Shaping a minibinder to the surface of RecO

RecO is a bacterial DNA repair protein. The target sequence, which may represent one domain of it, is: MSWSSIKTEGIVLTVVPVREADRAYNILTPTHGKLEIIGRGAQKGLAKLASHLEPFAVVDVEIIRGQHSTTVISVDRQFTFKKISNELSTRLLAQSSLILLNRYTHELTDDQASYQDLVDWLSFLNVGRDFSATRSTFLLGAFLLKLMKRSGYDVELVNCLACRNEIAPSDFRWHAGKGGLVCSDCVSADKEEWFTARNIEDDVIKLLRFARDSRYEDLIRLALSGVHMESFANMVHDLVSFHLPGRYDRPFWEGILADVELEFQPESV

The starting design is a helical minibinder of 75 residues: DYDEALERILERLRKMQKTIDRLRERLDRNDDSDYRYRQDLQEELWLAQQNFNYVLNKLRRRLDDDDDDFDDFDR

Structure prediction before any mutation:
């Protein structure tokens, strides 16, 4: 006997058509991390699996691990995040977050906590708000910062990377590759080490701290400055580019999220 | 008003089709490329196609609802 059976809940991150009739799924689970599974016949729409094994739901799956593949044999929908698809903006934001999370899953160190973080994120989106492109980019950036923190790549926004003293206002530079702030004295003491560190405004650093550390419900109340948002988005992009596995040449707000025209302008309440 | 709303939906569908076409072109140009990069493109292409259908289905429902509402007005 060379197969085993697993029953678990999970959330679909990605779907890829394979062969003419099948789909490959990546599913995040609380106890087995990400599982790559095959839904046989799922592309035909006639399989029992096709209507249940979709994004924006918590599913219960039973899978069989064989020598050559892992196949789903049953699916039941436990809960559906129905309101995520009420607005195109929220749908695109959710889809972008799932595809990015899928690229990060090798960096996750706590399956249960990471799964709960995803449930919390999708529950927040399930209110069904209509977000501007600027707000969507901010929220996706916040999602990425929180994910990096969970993954052990927590950006240093309080203390100098070199001397570990607390950073004073306007007395620092930003270093994306090393993942944090460096004080002006340490930059001066070793300009070769800090050659790529950049000037960044205090308010953008405050925005990064707020995005990483605050609840999503608090993030939607902040008025966003277009200039600060451009700097915020570029800083998060640089962090993702240095620290995600693989090659990510495009900003995180491009791709499917780019179907909403991107504007960096303040939002009113 | 009705014409403006329809034109915005049609323009959105045109933009989404351009995104689909770009992703297909990238897949064709990168036939022998890194497996991970090709997987990422295939995942994005699938989503882009689903979103095209999502917008198209919203348009279909709106047209069906308008027909139902018009029939109710005849009463």
């Amino acid at each position: 006997m060379s197969w085993s059976s697993i029953k678990t809940e999970g959330i679909v991150l990605t779907v890829v058509p394979v062969r003419e009739a099948d789909r490959a799924y990546n599913i995040l689970t609380p106890t087995h991390g990400k599982l790559e599974i095959i839904g046989r016949g799922a592309q035909k729409g006639l399989a029992k699996l096709a209507s249940h094994l979709e994004p924006f739901a918590v599913v219960d799956v039973e899978i069989i691990r064989g020598q050559h593949s892992t196949t789903v044999i049953s699916v039941d929908r436990q809960f559906t995040f129905k309101k995520i698809s009420n607005e195109l903006s929220t749908r695109l934001l959710a889809q972008s977050s799932l595809i990015l999370l899928n690229r990060y899953t090798h960096e996750l160190t706590d399956d249960q906590a990471s799964y709960q973080d995803l449930v919390d994120w999708l529950s927040f989106l399930n209110v069904g708000r209509d977000f501007s492109a600027t707000r969507s980019t901010f929220l996706l950036g916040a999602f990425l910062l929180k994910l990096m923190k969970r993954s052990g790549y927590d950006v240093e926004l309080v203390n100098c990377l070199a001397c570990r003293n607390e950073i004073a206002p306007s007395d620092f530079r930003w270093h994306a590759g090393k993942g944090g702030l460096v004080c002006s004295d340490c930059v001066s003491a070793d300009k070769e080490e800090w050659f790529t560190a950049r000037n960044i405004e205090d308010d953008v650093i405050k925005l990064l701290r707020f995005a990483r550390d605050s609840r999503y419900e608090d993030l939607i109340r902040l008025a966003l400055s277009g200039v600060h948002m451009e700097s915020f988005a570029n800083m998060v992009h640089d962090l993702v580019s240095f620290h995600l596995p693989g090659r990510y040449d495009r900003p995180f707000w491009e791709g499917i999220l780019a179907d909403v025209e991107l504007e960096f302008q303040p939002e009113s309440v | 008003d009705y014409d403006e709303a329809l034109e915005r939906i049609l323009e959105r569908l045109r933009k989404m089709q351009k995104t689909i076409d770009r992703l297909r072109e990238r897949l064709d140009r990168n036939d022998d490329s890194d497996y991970r990069y090709r997987q990422d493109l295939q995942e994005e292409l699938w989503l882009a196609q689903q979103n095209f259908n999502y917008v198209l289905n919203k348009l279909r429902r709106r047209l069906d609802d308008d027909d139902d509402d018009f029939d109710d007005f005849d009463r």

The site on RecO spans strands around Val16, a helical stretch bearing Leu88, Arg91, Gln95, Ile99 and Arg103, and a charged segment that includes Arg250 and Asp259. The binder meets it with two helices, the second making most of the contacts. All structures and binding effects described here are computed rather than measured. Each variant is built on the best design so far and compared with it.

The first variant changes binder Lys15 to Gln and Leu47 to Asn. Lys15 grazes RecO Asp259 and Glu261, while Leu47 rests against Gln95, Ile99 and Ile256. The variant is predicted to be about as effective a binder as the starting design, which stays in place. Gln15 still brushes Asp259, and Asn47 keeps only Gln95. Binder Tyr54 leaves Leu88, but Arg26 gains a salt bridge to RecO Glu254, which may offset the lost packing.

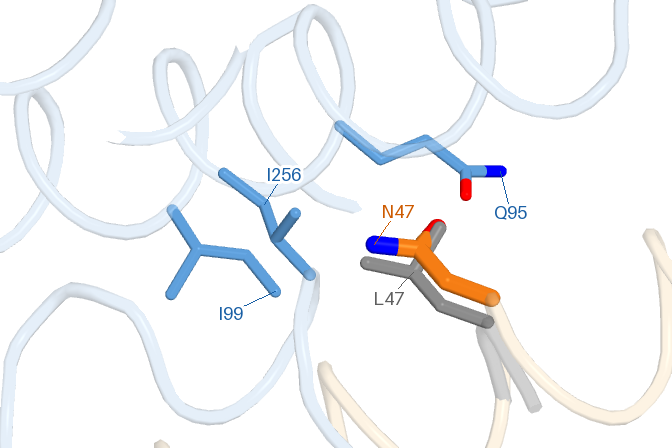
Leu47 to Asn beside RecO Gln95, Ile99 and Ile256, with the old side chain gray, the new one orange and target residues blue. Here and below, any dashes link polar atoms that lie close in one sampled model; the discussion ignores those that don't recur across predictions.

On the second helix, Gln42, which only skims RecO Val16, is changed to Ser. Predicted affinity decreases. The variant has no reliable modelled placement on RecO, and so faint an original contact does not explain the loss.

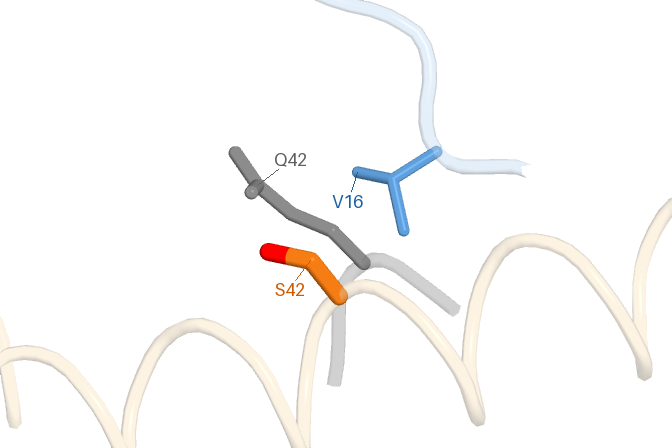
Gln42 to Ser near RecO Val16.

Another variant combines Arg14 to Lys, Met16 to Gln and Glu44 to Lys. Binder Arg14 has no lasting contact, Met16 lies against RecO Leu88, and Glu44 forms salt bridges with Arg103 and Arg250. Versus the starting design, this is predicted to be a much weaker binder. Its position on RecO is uncertain. Placing a positive charge beside the arginines is a plausible cause, though the edits cannot be separated.

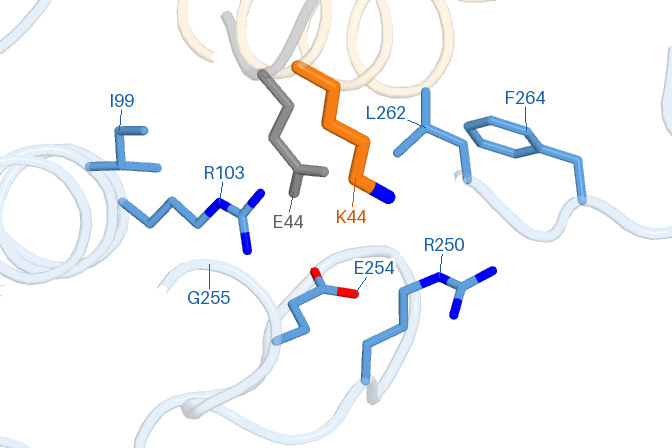
Glu44 to Lys, with RecO Arg103, Arg250 and Glu254 among the surrounding residues.

Glu44 to Phe, made alone, puts an aromatic ring in place of the carboxylate that pairs with those arginines. Following this edit, the binder is expected to hold RecO less tightly. No dependable complex emerges, and the missing salt bridges are the likely reason.

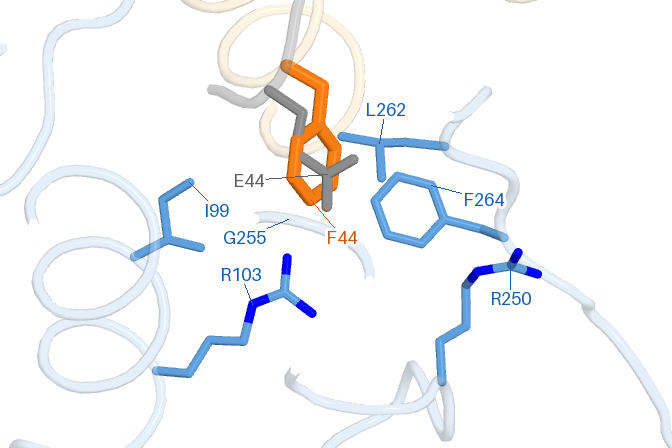
Glu44 to Phe near RecO Ile99, Arg103 and Arg250.

Glu44 to Gln keeps the shape of the side chain facing Arg103 and Arg250 but removes its charge. This variant is also predicted to be a weaker binder, again without a settled placement. Since a neutral near-copy falls short, the negative charge itself appears to matter.

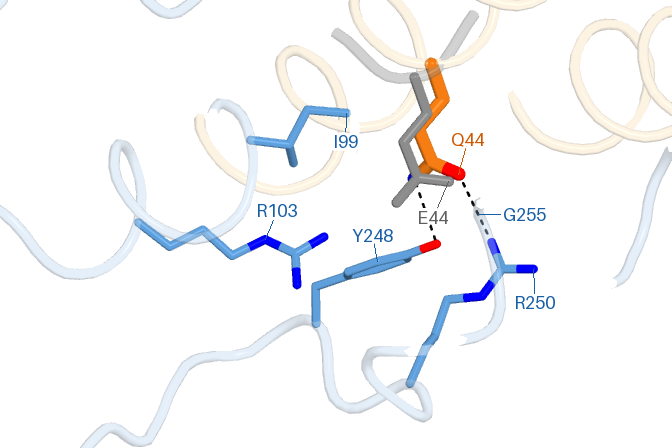
Glu44 to Gln near RecO Arg103 and Arg250.

The next variant changes Arg26 to Gln, Tyr54 to Gln and Lys58 to Arg. Binder Arg26 sits near the like charge of RecO Arg250. Tyr54 packs against Ser85, Leu88 and Arg91 and hydrogen bonds to the Ser85 backbone, while Lys58 bonds to the Asn86 backbone. Predicted affinity falls sharply. With no trustworthy structure to inspect, loss of the broad aromatic face at position 54 is a reasonable but unproven explanation.

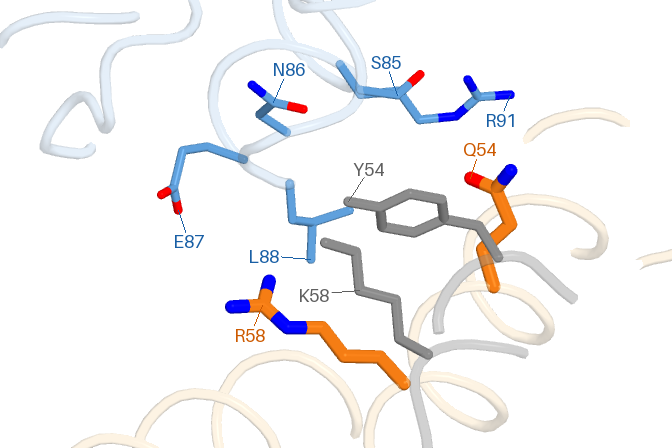
Tyr54 to Gln and Lys58 to Arg beside RecO Ser85, Asn86, Leu88 and Arg91.

Asp40 to Gln is then paired with Gln42 to Phe. Binder Asp40 lies against RecO Arg103 in a salt bridge, and Gln42 brushes Val16. Versus the starting design, the variant is modelled as a far weaker binder. Its placement is unresolved. Removing an acid from beside Arg103 could be responsible, but the ring at position 42 may contribute.

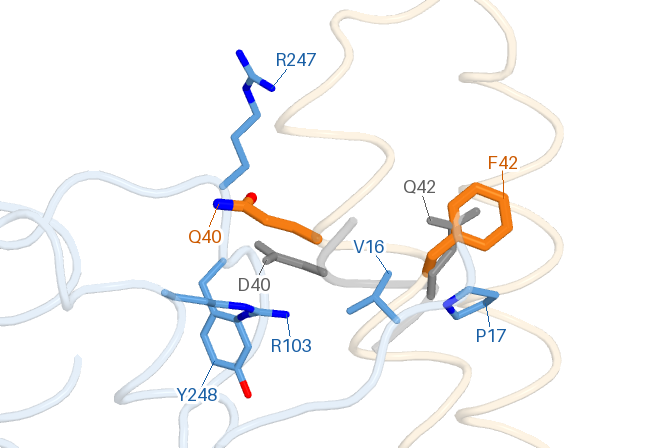
Asp40 to Gln and Gln42 to Phe near RecO Val16, Pro17 and Arg103.

Binder Gln39, also in marginal contact with RecO Val16, is changed to Arg. Following this edit, the binder is expected to bind more tightly, and it becomes the best design so far. Arg39 lays its long stem against Val16 and forms a salt bridge with Glu36, while binder Lys15 gains one with Glu261. Arginine probably suits this spot because it serves both a nonpolar neighbour and an acidic one.

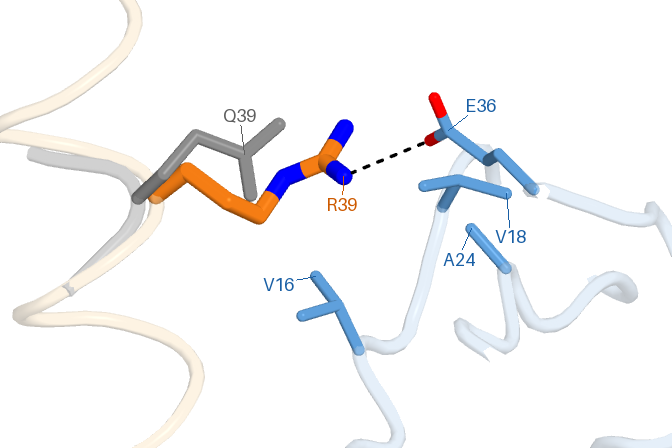
Gln39 to Arg among RecO Val16, Val18, Ala24 and Glu36.

With Arg39 in place, a variant changes Met16 to Pro and Gln50 to Ser. Binder Met16 now packs against RecO Leu88 and Asp259, and Gln50 grazes Arg91. The result is predicted to be a much weaker binder. It has no well-defined complex. Proline lacks the backbone NH that a helix needs and may distort the first helix, although its effect is not isolated here.

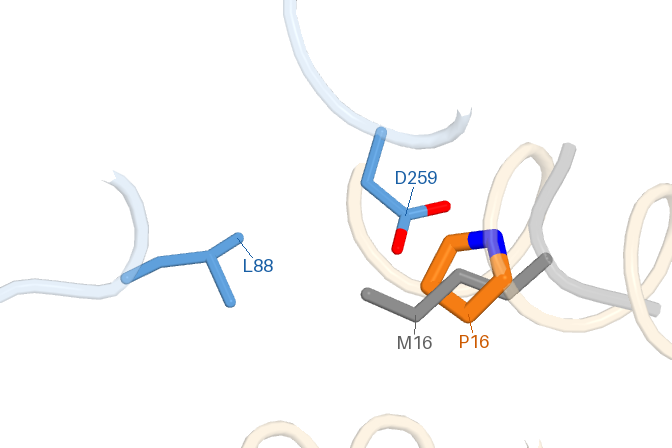
Met16 to Pro near RecO Leu88 and Asp259.

Leu47 to Phe and Tyr54 to Trp enlarge the binder side chains that rest, respectively, on RecO Gln95, Ile99 and Ile256 and on Ser85, Leu88 and Arg91. Predicted affinity increases, and both edits are carried forward. Phe47 trades Ile256 for Pro55, while Trp54 retains Leu88, Arg91 and the hydrogen bond to the Ser85 backbone. Binder Glu43 gains a hydrogen bond to Asn102 and Asn51 settles on Leu88, whereas the Lys15 salt bridge and some packing by Met16 and Val55 disappear. The larger rings probably cover this surface better, but neither can be credited alone.

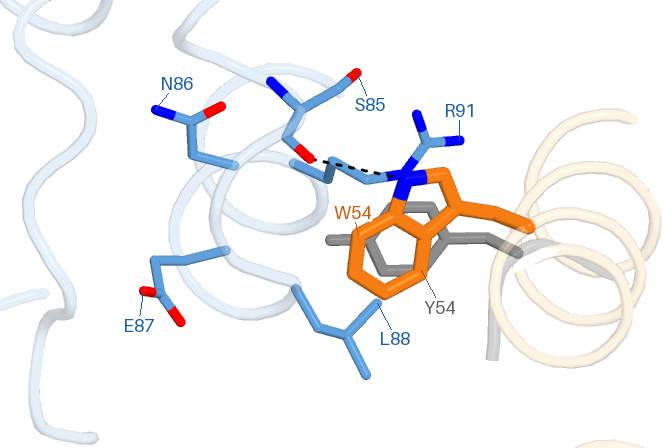
Tyr54 to Trp beside RecO Ser85, Glu87, Leu88 and Arg91.

Another variant combines Arg12 to Lys, Tyr35 to Arg and Arg36 to Trp. Binder Arg12 leans on RecO Leu88, while Tyr35 and Arg36 just reach Glu36 and Arg103, respectively. Versus the best design so far, it is predicted to be about an equally good binder, and it is not kept. Lys12 only skims Leu88, and the other new residues make no persistent contact, suggesting that these positions contribute little in this design.

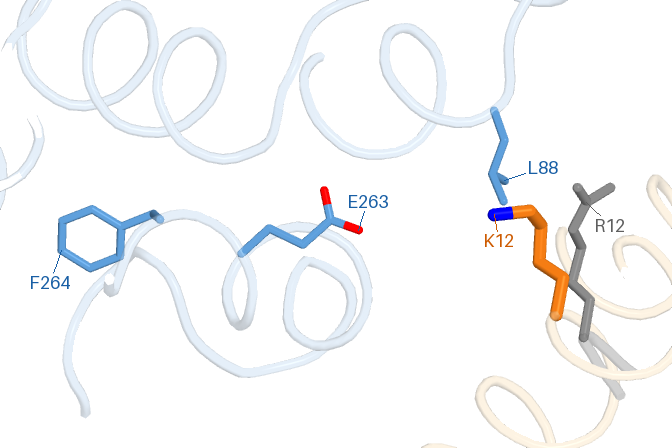
Arg12 to Lys near RecO Leu88, Glu263 and Phe264.

Arg26 to Ala removes the binder charge near RecO Arg250, and Arg39 to Lys alters the residue that meets Val16 and Glu36. Following these edits, the binder is expected to bind about as tightly, so the best design so far stands. Ala26 is out of contact and binder Asn51 slips off Leu88, but Lys39 preserves both the packing and the salt bridge. Either long basic side chain seems able to fill that role.

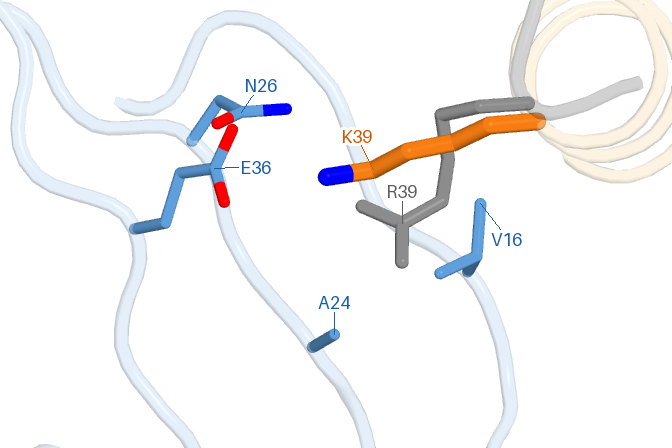
Arg39 to Lys beside RecO Val16 and Glu36.

The next variant changes Met16 to Gln, Thr19 to Tyr and Glu43 to Ala. Binder Met16 touches RecO Leu88, and Thr19 hydrogen bonds to Asp259. Glu43 packs against Thr14 and Val16 and hydrogen bonds to Thr14 and Asn102. The variant is predicted to be a stronger binder and becomes the best design so far. Gln16 keeps Leu88 and adds a hydrogen bond to the Ala258 backbone, Tyr19 rests on Ala258, and Ala43 retains only the packing on Thr14. Binder Arg12 gains a salt bridge with Asp259, though Glu11 approaches the like charge of Glu261. A better seated first helix may underlie the joint gain. Gln16 also appeared in the much weaker variant carrying Lys44, a reminder that a group's outcome need not apply to each member.

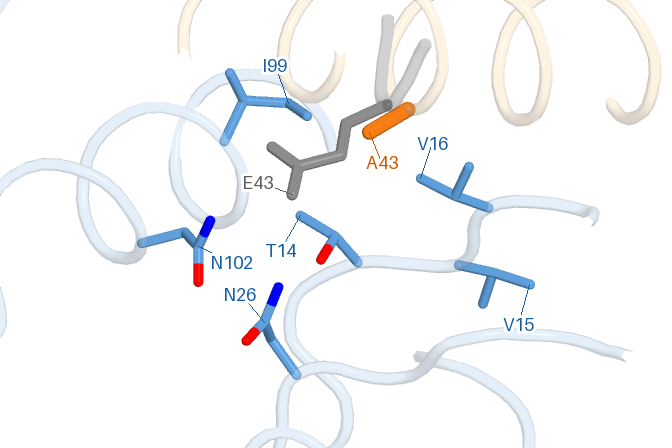
Glu43 to Ala among RecO Thr14, Val16 and Asn102.

Asp40 to Glu lengthens the binder acid paired with RecO Arg103. Predicted affinity is roughly maintained, and Asp40 stays. Glu40 bridges both Arg103 and Arg250 and packs against Ile99, but binder Arg39 loses its salt bridge to Glu36 and Tyr37 leaves Asp249. These gains and losses may cancel.

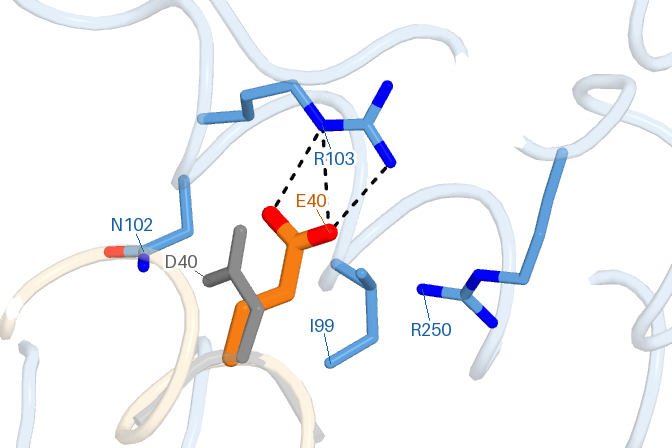
Asp40 to Glu beside RecO Ile99, Arg103 and Arg250.

Lys18 to Arg accompanies Asp72 to Glu. Binder Lys18 grazes RecO Glu261, and Asp72 lies in a loop with no regular target contact. Versus the best design so far, the variant is modelled as a similarly good binder and is not adopted. Neither new residue engages RecO, as might be expected of conservative edits outside the main interface.

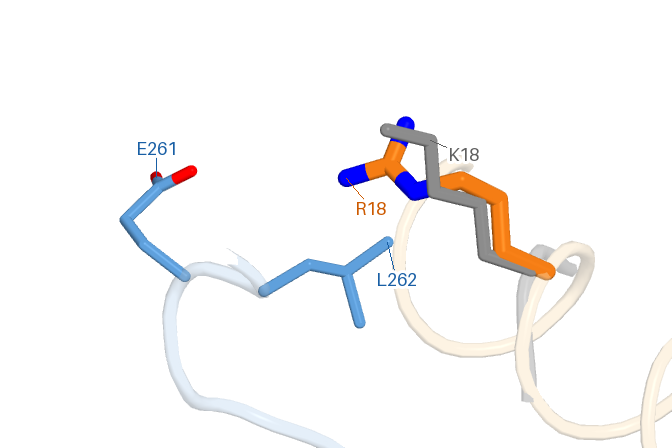
Lys18 to Arg near RecO Glu261 and Leu262.

Binder Gln42, which now packs against RecO Val16, is changed to Lys. Following this edit, the binder is expected to bind about as tightly, and Gln42 is retained. Lys42 keeps the Val16 contact, while binder Tyr37 loses its packing on Asp249. A long, flexible side chain may be what suits this position, which would fit the earlier loss with serine.

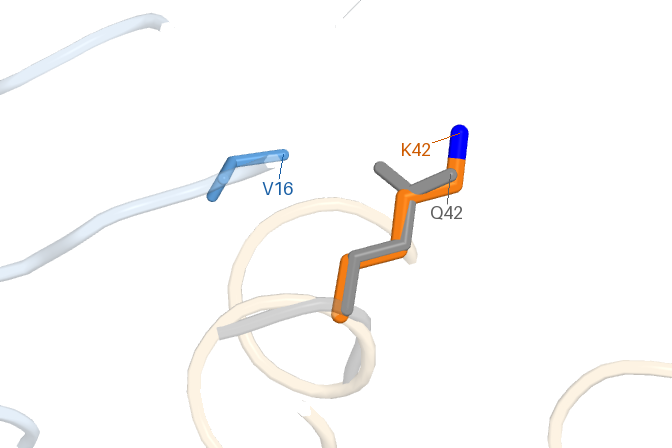
Gln42 to Lys beside RecO Val16.

A further variant combines Lys15 to Ala, Glu44 to Lys and Asn51 to Asp. Binder Lys15 now lies along RecO Asp259, Val260 and Glu261, hydrogen bonding to the Asp259 backbone. Glu44 touches Ile99 and pairs with Arg250, while Asn51 rests on Leu88 and hydrogen bonds to Arg91 and Gln95. The variant is predicted to be a weaker binder and is set aside. Asp51 forms a salt bridge with Arg91, and Lys44 finds Glu254 but sits near the like charge of Arg103. Ala15 only brushes Ala258, and binder Arg12 loses Asp259. Repulsion and a loosened first helix probably outweigh the new ion pairs.

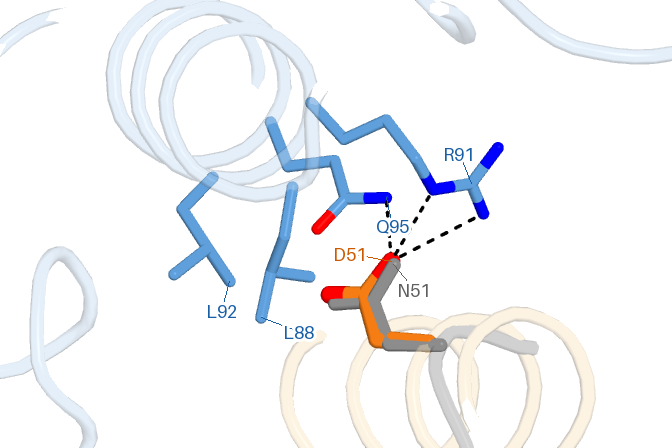
Asn51 to Asp among RecO Leu88, Arg91 and Gln95.

The best design overall carries Met16 to Gln, Thr19 to Tyr, Gln39 to Arg, Glu43 to Ala, Leu47 to Phe and Tyr54 to Trp. It is predicted to bind far more strongly than the starting design, with a confidently modelled interface. Its sequence is: DYDEALERILERLRKQQKYIDRLRERLDRNDDSDYRYRRDLQAELWFAQQNFNWVLNKLRRRLDDDDDDFDDFDR

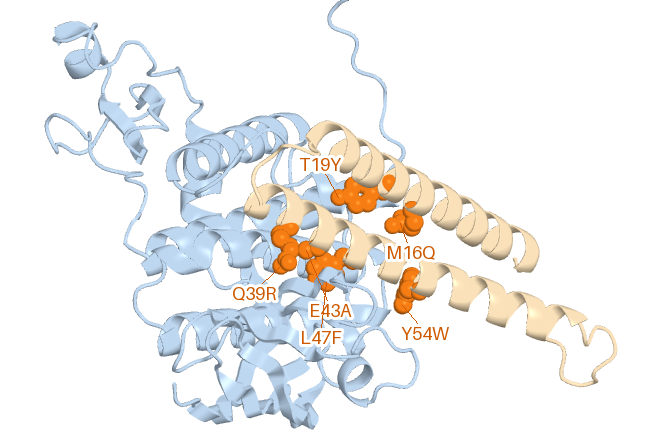
The whole final complex, with RecO pale blue, the binder pale orange and side chains that differ from the start as orange spheres.

The predictions favor a second helix that matches RecO's charges. Binder positions 40 and 44 suit acids facing RecO Arg103 and Arg250, and position 39 suits Arg or Lys reaching past Val16 to Glu36. Farther along, Phe47 and Trp54 are favored as a pair, covering the surfaces around Ile99 and Leu88, with Asn51 hydrogen bonding between them. On the first helix, Gln16 and Tyr19 near RecO Ala258 are favored together with Ala43 on the second, while Arg12 and Lys15 engage Asp259. The clearest things to avoid are removing the negative charge at position 44 and shortening position 42 to serine. Evidence from combined edits also argues against proline in the first helix, a neutral residue at position 40 and loss of the ring at position 54.